# Designing a minibinder against a peptidase M23 domain

The target was a peptidase M23 domain-containing protein from Limnobacter.

Target sequence: MDFNIEANSHVYSPVFGKVVRIAAPYKSDDRFKGLVIEGLGRYEGYQIKLFYVDPHKEIVGRTVKQGETIGTAQDLTIKYPSITNHVHFEITLNGEQIDPSRFLQEEALCKN

Starting binder: DEEEYVKKKLKEFAEKEGPNEKALKAAIEAIEEFALDEEGSDGMSANMAVSDAEQIYKAVKNQ

In silico complex, binder last:
């Protein structure tokens, strides 16, 4: 799922979880990065992948709260000049892909 | 094999969006650069790669 976002804006964890690895969207272009988060507590079994995010220093291995900043959006227009800047978001539950927009909508409803 | 799947989906999108040779070439080249997640690693899923390729196609087509 693509989230339109201005470059250098903060990106937030959608779950309580642990940042386990840096992700790479390209085979050879290492200017662009991402994050893998494994959910904890009520989010156990969830895995989050985010691409086009510049991660905060020393974040791998850290536990993050839901809504905690995990990095900043990268600038895709450096590679694709006319592109609308965005972050990619993918979520799985026990290895099965789930719709990120439905996940976020359900989380908003459950906050009350 | 996932790369060929992603290219097929992009070509279907391009027919609906409006054929454009420059945009198609740019999006196909981008697909070939993606680190696709064939082993459940830290790369792009096929669905994520399709979504990105479509965004690149639209960006180049509208230049």
């Amino acid at each position: 799922m693509d989230f339109n976002i201005e470059a250098n804006s903060h990106v937030y964890s959608p779950v309580f979880g642990k940042v386990v690895r840096i992700a790479a969207p390209y085979k050879s272009d290492d200017r662009f990065k991402g994050l893998v988060i494994e959910g904890l507590g009520r989010y156990e079994g969830y895995q989050i992948k985010l691409f086009y995010v510049d991660p905060h220093k020393e974040i791998v291995g850290r536990t993050v709260k839901q809504g905690e900043t995990i990095g900043t959006a990268q600038d895709l227009t450096i590679k694709y000049p006319s592109i609308t800047n965005h972050v990619h978001f993918e979520i799985t539950l026990n290895g099965e892909q789930i719709d990120p927009s439905r996940f976020l909508q359900e989380e908003a409803l459950c906050k009350n | 094999d996932e790369e060929e799947y992603v290219k097929k989906k992009l070509k279907e999108f391009a027919e609906k969006e409006g054929p454009n040779e420059k945009a198609l070439k740019a999006a196909i080249e981008a697909i070939e650069e993606f680190a696709l997640d064939e082993e459940g690693s830290d790369g792009m899923s096929a669905n994520m790669a399709v979504s990105d390729a479509e965004q690149i196609y639209k960006a180049v087509k509208n230049q």

The site combined strand residues of the target, including D2, R21, K49, F51, H86, H88 and E90, with Y52, the loop from A24 to K27 and the stretch from K79 to I83. The 63-residue binder approached it mainly through helix 2, helix 3 and the central loop between them.

Every structure, and every gain, loss or neutral effect, was estimated by computation rather than measured. Each mutant carried one mutation and was compared with the parent, the best design up to that point. The parent stayed the same unless a mutation is described as carried forward.

## Contacts near the target's D2, Y26 and H88

What S51N did to predicted binding was leave it essentially as it was. In helix 3, the binder's S51 had hydrogen-bonded to the target's D2, whereas asparagine hardly reached that residue. The bond therefore appeared dispensable.

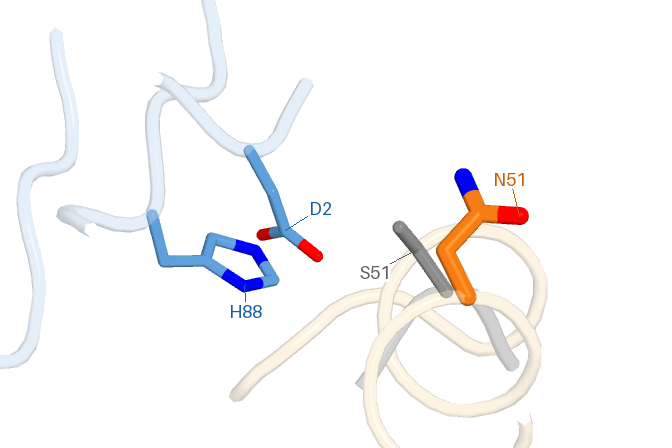
S51N near the target's D2 and H88, with the old side chain in gray, the new one in orange and target residues in blue. Only one of the repeated predictions is pictured each time, with dashes for its possible hydrogen bonds; the text goes by what most predictions agree on, which may be fewer bonds.

Per the model, F34M probably left recognition of the target intact. Methionine lay against the target's Y26 as the loop phenylalanine had, suggesting that a flexible nonpolar chain could replace the ring. Elsewhere, the binder's S45 lost its hydrogen bond to the target's Q97.

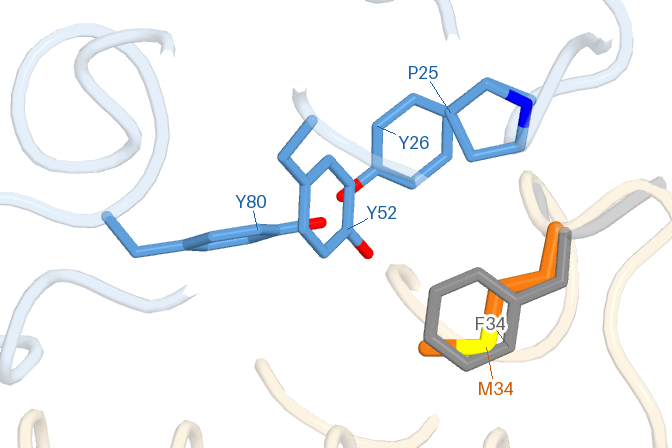
F34M with the target's P25, Y26, Y52 and Y80.

The model suggested that A35Q had little effect on recognition. This loop position kept its backbone hydrogen bond with the target's P25 and its packing against Y26 and K27. Glutamine added a bond to the target's A24 backbone, but the loss of contacts from the binder's D42 and S45 may have offset it.

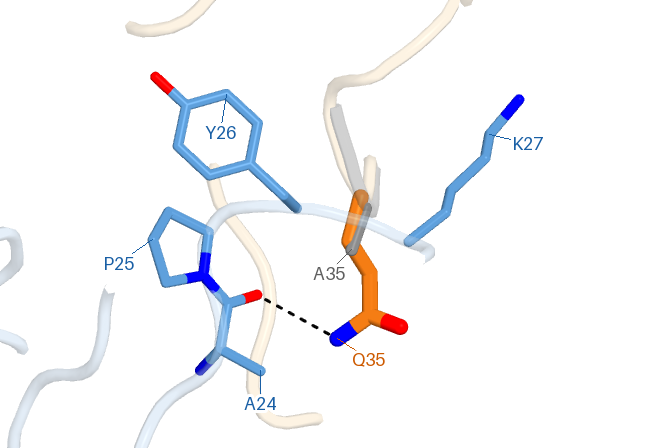
A35Q beside the target's loop from A24 to K27.

Mutant Q55A showed no appreciable change in computed affinity. The helix 3 glutamine had packed against the target's D2 and hydrogen-bonded to it, while alanine only grazed the target's I83 and H86. As at position 51, a bond to D2 seemed to count for little.

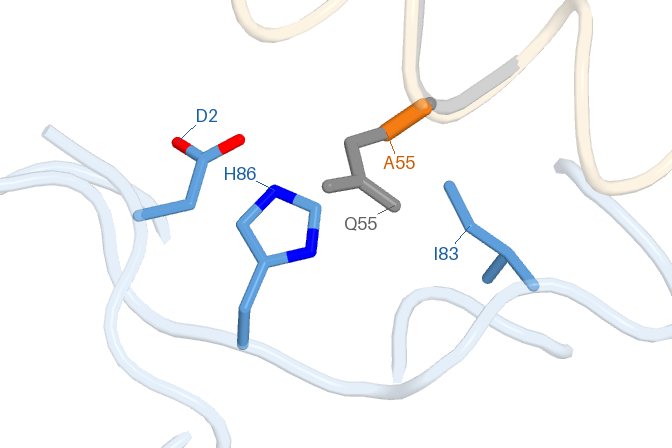
Q55A with the target's D2, I83 and H86.

What M48S did to predicted binding was strengthen it. In helix 3, methionine had rested on the target's F51, H88 and E90. Serine gave up F51 but stayed against the other two and hydrogen-bonded to both, so a small hydroxyl group probably suited this polar patch better than a long nonpolar chain. The binder's S45 again lost its bond to the target's Q97. M48S was carried forward into the new parent.

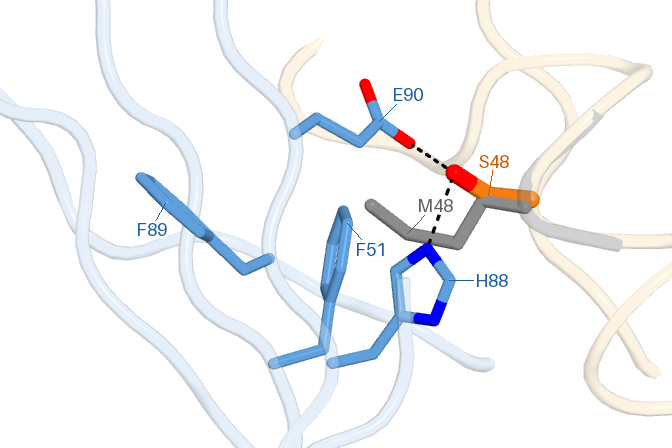
M48S with the target's F51, H88, F89 and E90.

## The target's Y26 and the stretch from K79 to I83

Per the model, E33D probably impaired recognition. The helix 2 glutamate had formed a salt bridge with the target's K79 and packed against Y26. Aspartate, one methylene shorter, lost both and bonded to the target's S28 instead, though the backbone bond to K27 survived. The binder's E3 also lost its salt bridge to the target's K27. Negative charge was apparently insufficient without the reach to use it.

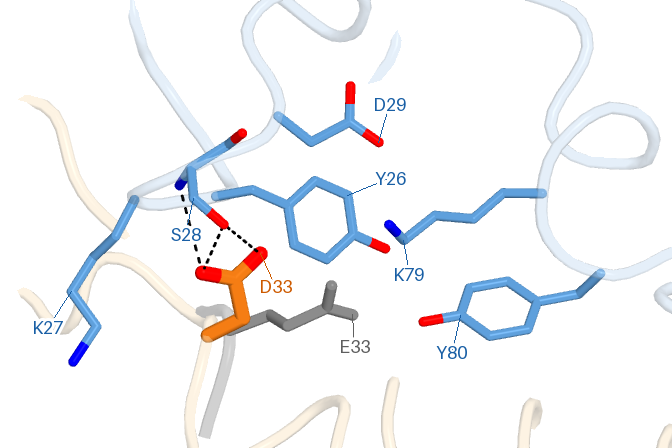
E33D with the target's Y26, K27, S28, K79 and Y80.

The model suggested that I56L did not materially affect recognition. Isoleucine in helix 3 had packed against the target's Y80, and leucine did so while also touching I83. The two branched aliphatic side chains appeared interchangeable.

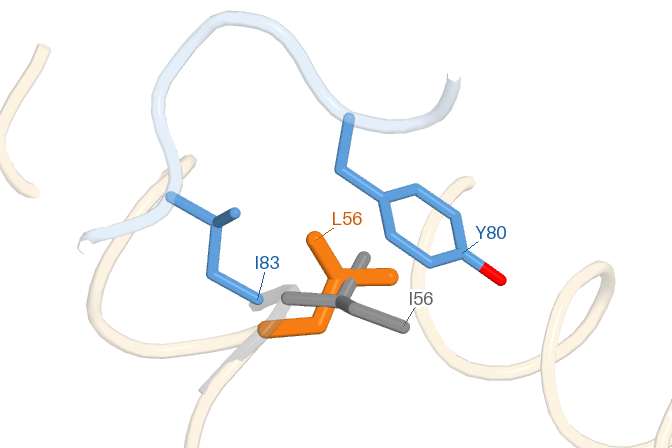
I56L beside the target's Y80 and I83.

Mutant F34A showed a loss in computed affinity. Alanine made only glancing contact with the target's Y26, and the binder's A30 came away from the target's Y80. Since methionine had been tolerated, position 34 seemed to need enough nonpolar bulk to cover Y26, aromatic or not.

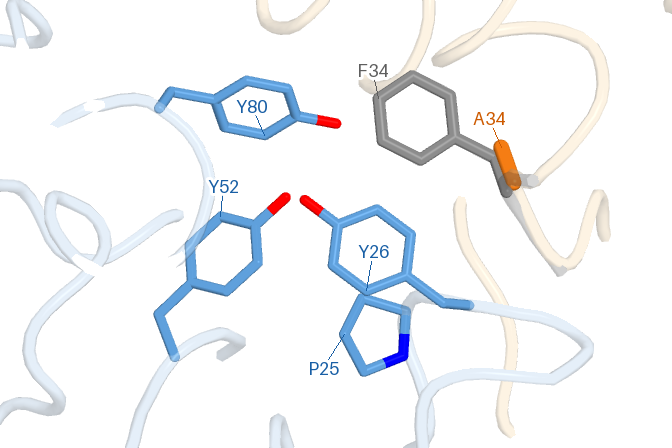
F34A with the target's P25, Y26, Y52 and Y80.

What E33K did to predicted binding was weaken it severely. Lysine kept the backbone bond with the target's K27 but lost the K79 salt bridge and the Y26 packing. Placing a positive charge near the target's own lysine may have compounded the loss.

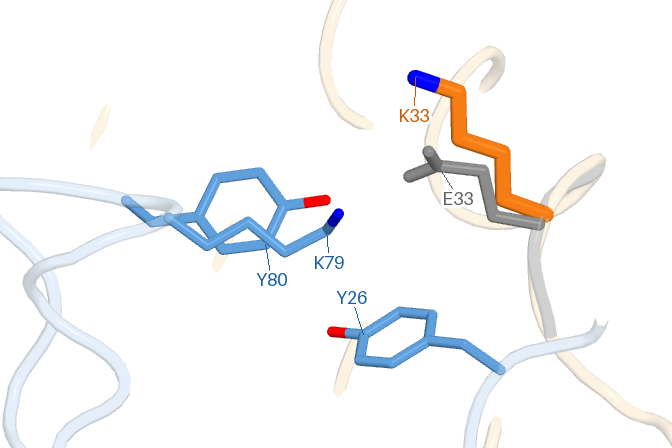
E33K with the target's Y26, K79 and Y80.

Per the model, I56F probably impaired recognition to a large degree. Phenylalanine still lay against the target's Y80, although the binder's E33 slipped off the target's Y26. That small change did not explain so large an effect; a rigid ring may have fitted poorly where isoleucine and leucine were accommodated.

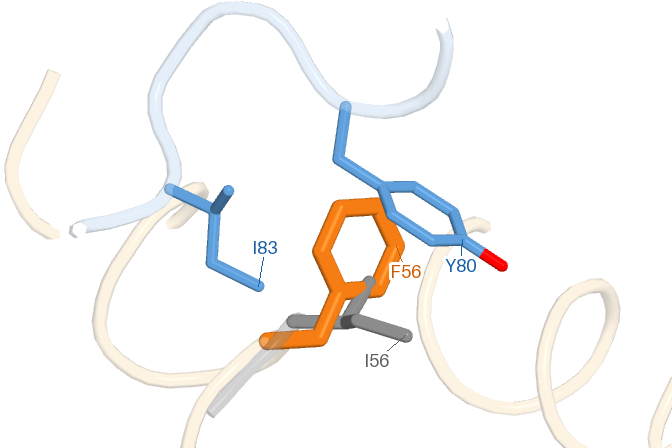
I56F beside the target's Y80 and I83.

The model suggested that A59G made little difference to recognition. Late in helix 3, alanine had packed against the target's S82 and I83, whereas glycine scarcely met S82. The methyl group apparently contributed little.

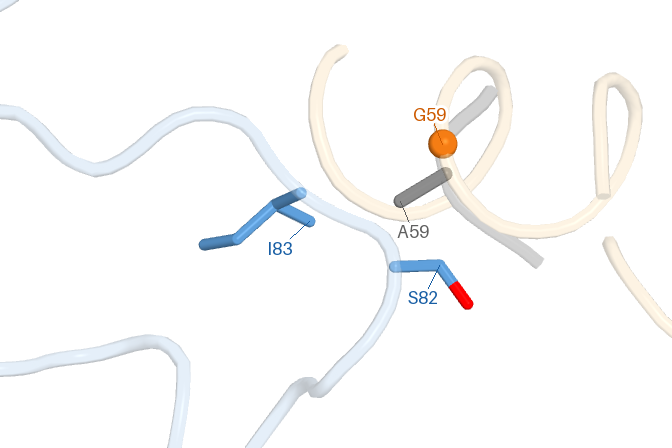
A59G beside the target's S82 and I83.

## The binder's central loop and its flanking helices

Mutant G43I showed a drop in computed affinity. The loop's backbone bond to the target's K49 persisted, but the binder's D42 lost its salt bridge to the target's R21, which bonded to the binder's S41 instead. A branched side chain may have disturbed a loop shape that glycine adopted easily.

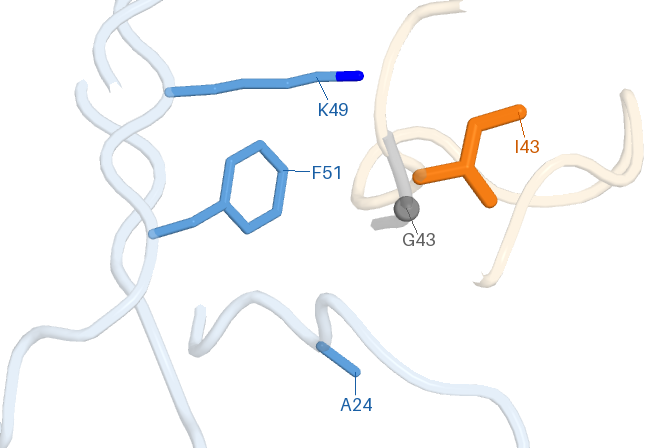
G43I with the target's A24, K49 and F51.

What E33Y did to predicted binding was weaken it greatly. Tyrosine retained only the backbone bond with the target's K27. All three replacements at this position had given up the K79 salt bridge and the Y26 packing, which pointed to a need for both the charge and the length of glutamate.

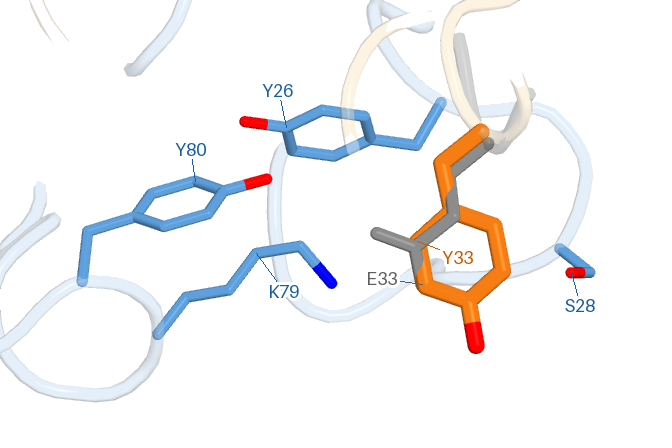
E33Y with the target's Y26, S28, K79 and Y80.

Per the model, D42N probably left recognition intact. The loop aspartate had formed a salt bridge with the target's R21 and packed against R21 and A23. Asparagine lost the packing, but hydrogen-bonded to R21 and kept the backbone bond with A24. A neutral polar partner for the arginine seemed sufficient.

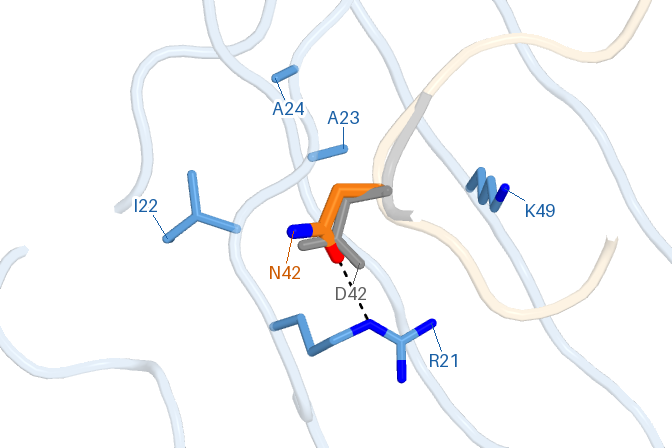
D42N with the target's R21, A23, A24 and K49.

The model suggested that D52R strongly hindered recognition. In helix 3, the binder's D52 had hydrogen-bonded to the target's Y52, H86 and H88, despite lying near the like-charged D2. Arginine bonded to the same residues and formed a salt bridge with D2, so its own contacts did not explain the result. The binder's E33 and A59 lost packing against the target's Y26 and I83, respectively, and a bulky cation may have been ill suited to the histidines.

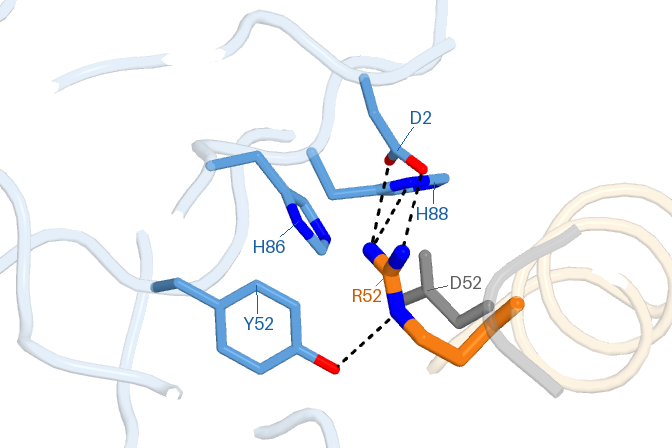
D52R with the target's D2, Y52, H86 and H88.

Mutant M44K showed a loss in computed affinity. Like the loop methionine, lysine packed against the target's P25 and F51, and it added a hydrogen bond to the target's Y52. The cost of holding a charge against this nonpolar surface probably outweighed the new bond.

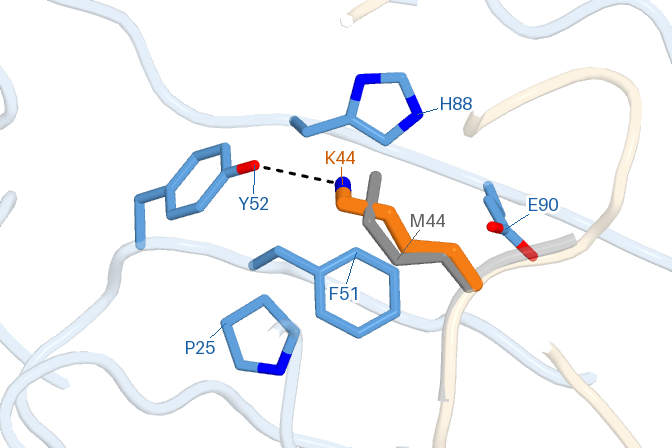
M44K with the target's P25, F51, Y52, H88 and E90.

What I56W did to predicted binding was weaken it. Tryptophan packed against the target's Y80 and P81, while the binder's E33 and A59 lost packing against the target's Y26 and S82, respectively. Both aromatic replacements had now fared worse than the aliphatic residues. Shape seemed to matter more than size, since the larger tryptophan did less harm than phenylalanine.

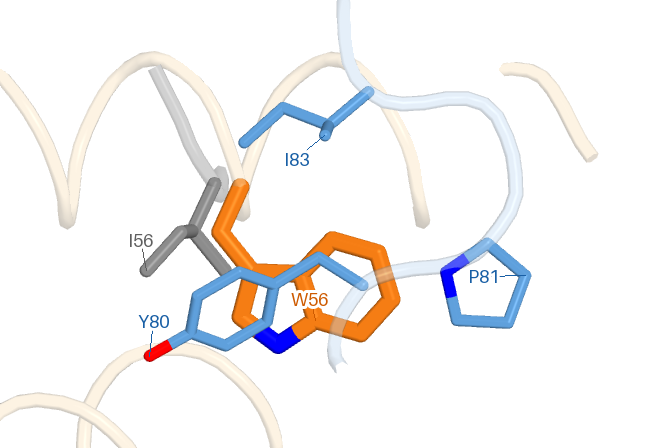
I56W with the target's Y80, P81 and I83.

Per the model, S41P probably enhanced recognition. In the parent, this loop serine had only brushed the target's R21 and K49. With proline, the backbone hydrogen-bonded to both, perhaps because the ring restricted the loop to a shape that presented its carbonyl well. The gain came even though the binder's D37 drew close to the target's like-charged E90. S41P joined M48S in the parent.

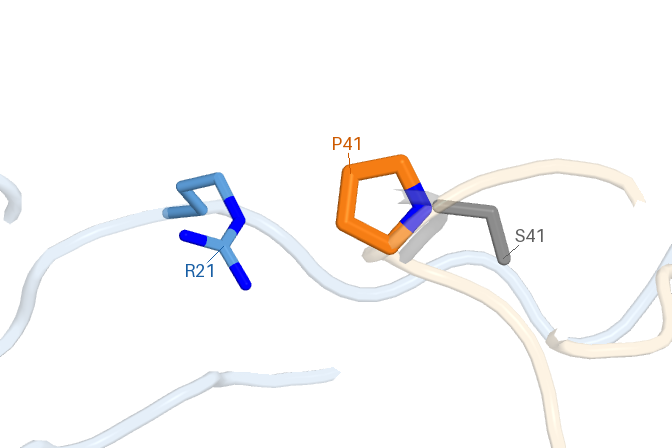
S41P beside the target's R21.

The model suggested that D52E enhanced recognition. Glutamate lost the hydrogen bond to the target's Y52 but kept its packing there and its bonds to H86 and H88, and now packed against both histidines too. It remained near the target's D2, and the binder's A30, E33 and S51 each lost a contact. Given the result with arginine, the histidines seemed to favor an acid, with the longer one fitting more closely. D52E was carried forward.

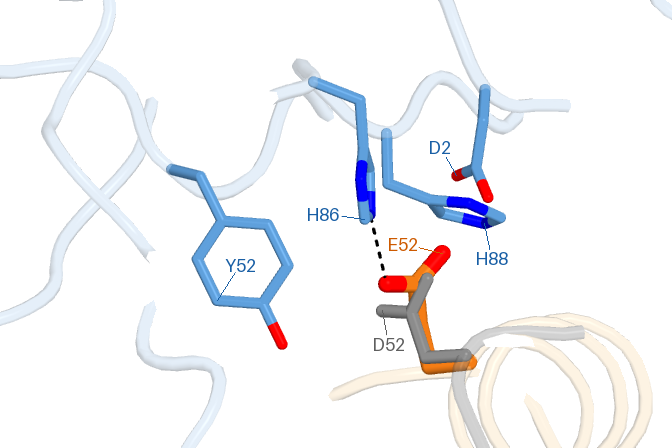
D52E with the target's D2, Y52, H86 and H88.

## The assembled interface

The best design combined S41P, M48S and D52E. It was predicted to bind far better than the starting binder, and its interface was modelled with confidence.

Final binder: DEEEYVKKKLKEFAEKEGPNEKALKAAIEAIEEFALDEEGPDGMSANSAVSEAEQIYKAVKNQ

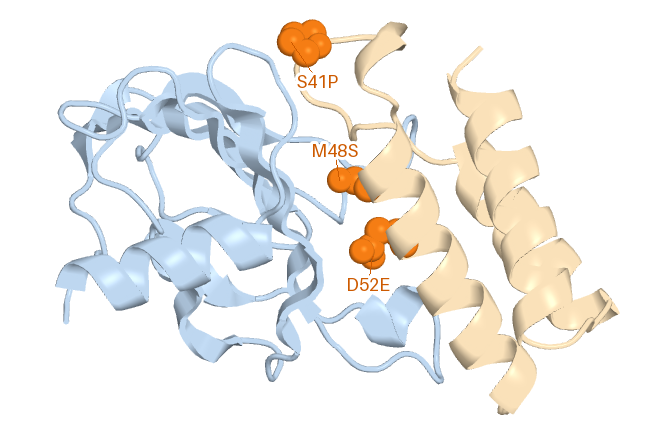
The final complex, with the target in pale blue, the binder in pale orange and side chains that differ from the start as orange spheres.

## What this target wants from a binder

The predictions favored polar partners for the target's histidine patch: a small hydroxyl at binder position 48 for H88 and E90, and glutamate at 52 for H86 and H88. They also favored glutamate at 33, long enough to reach the target's K79.

Among nonpolar contacts, they favored phenylalanine or methionine at binder position 34 against the target's Y26, methionine at 44 against P25 and F51, and isoleucine or leucine at 56 against Y80. In the central loop, proline at 41 and glycine at 43 supported backbone bonds to the target's K49, while aspartate or asparagine at 42 served R21. Binder positions 35, 51, 55 and 59 tolerated the single replacements tried.

The predictions argued against positive charge at binder positions 33, 44 and 52, aromatic rings at 33 and 56, shorter side chains at 33 and 34, and branched bulk at 43. Contacts with the target's D2 appeared to be a low priority, and an added hydrogen bond or salt bridge did not by itself ensure better predicted binding.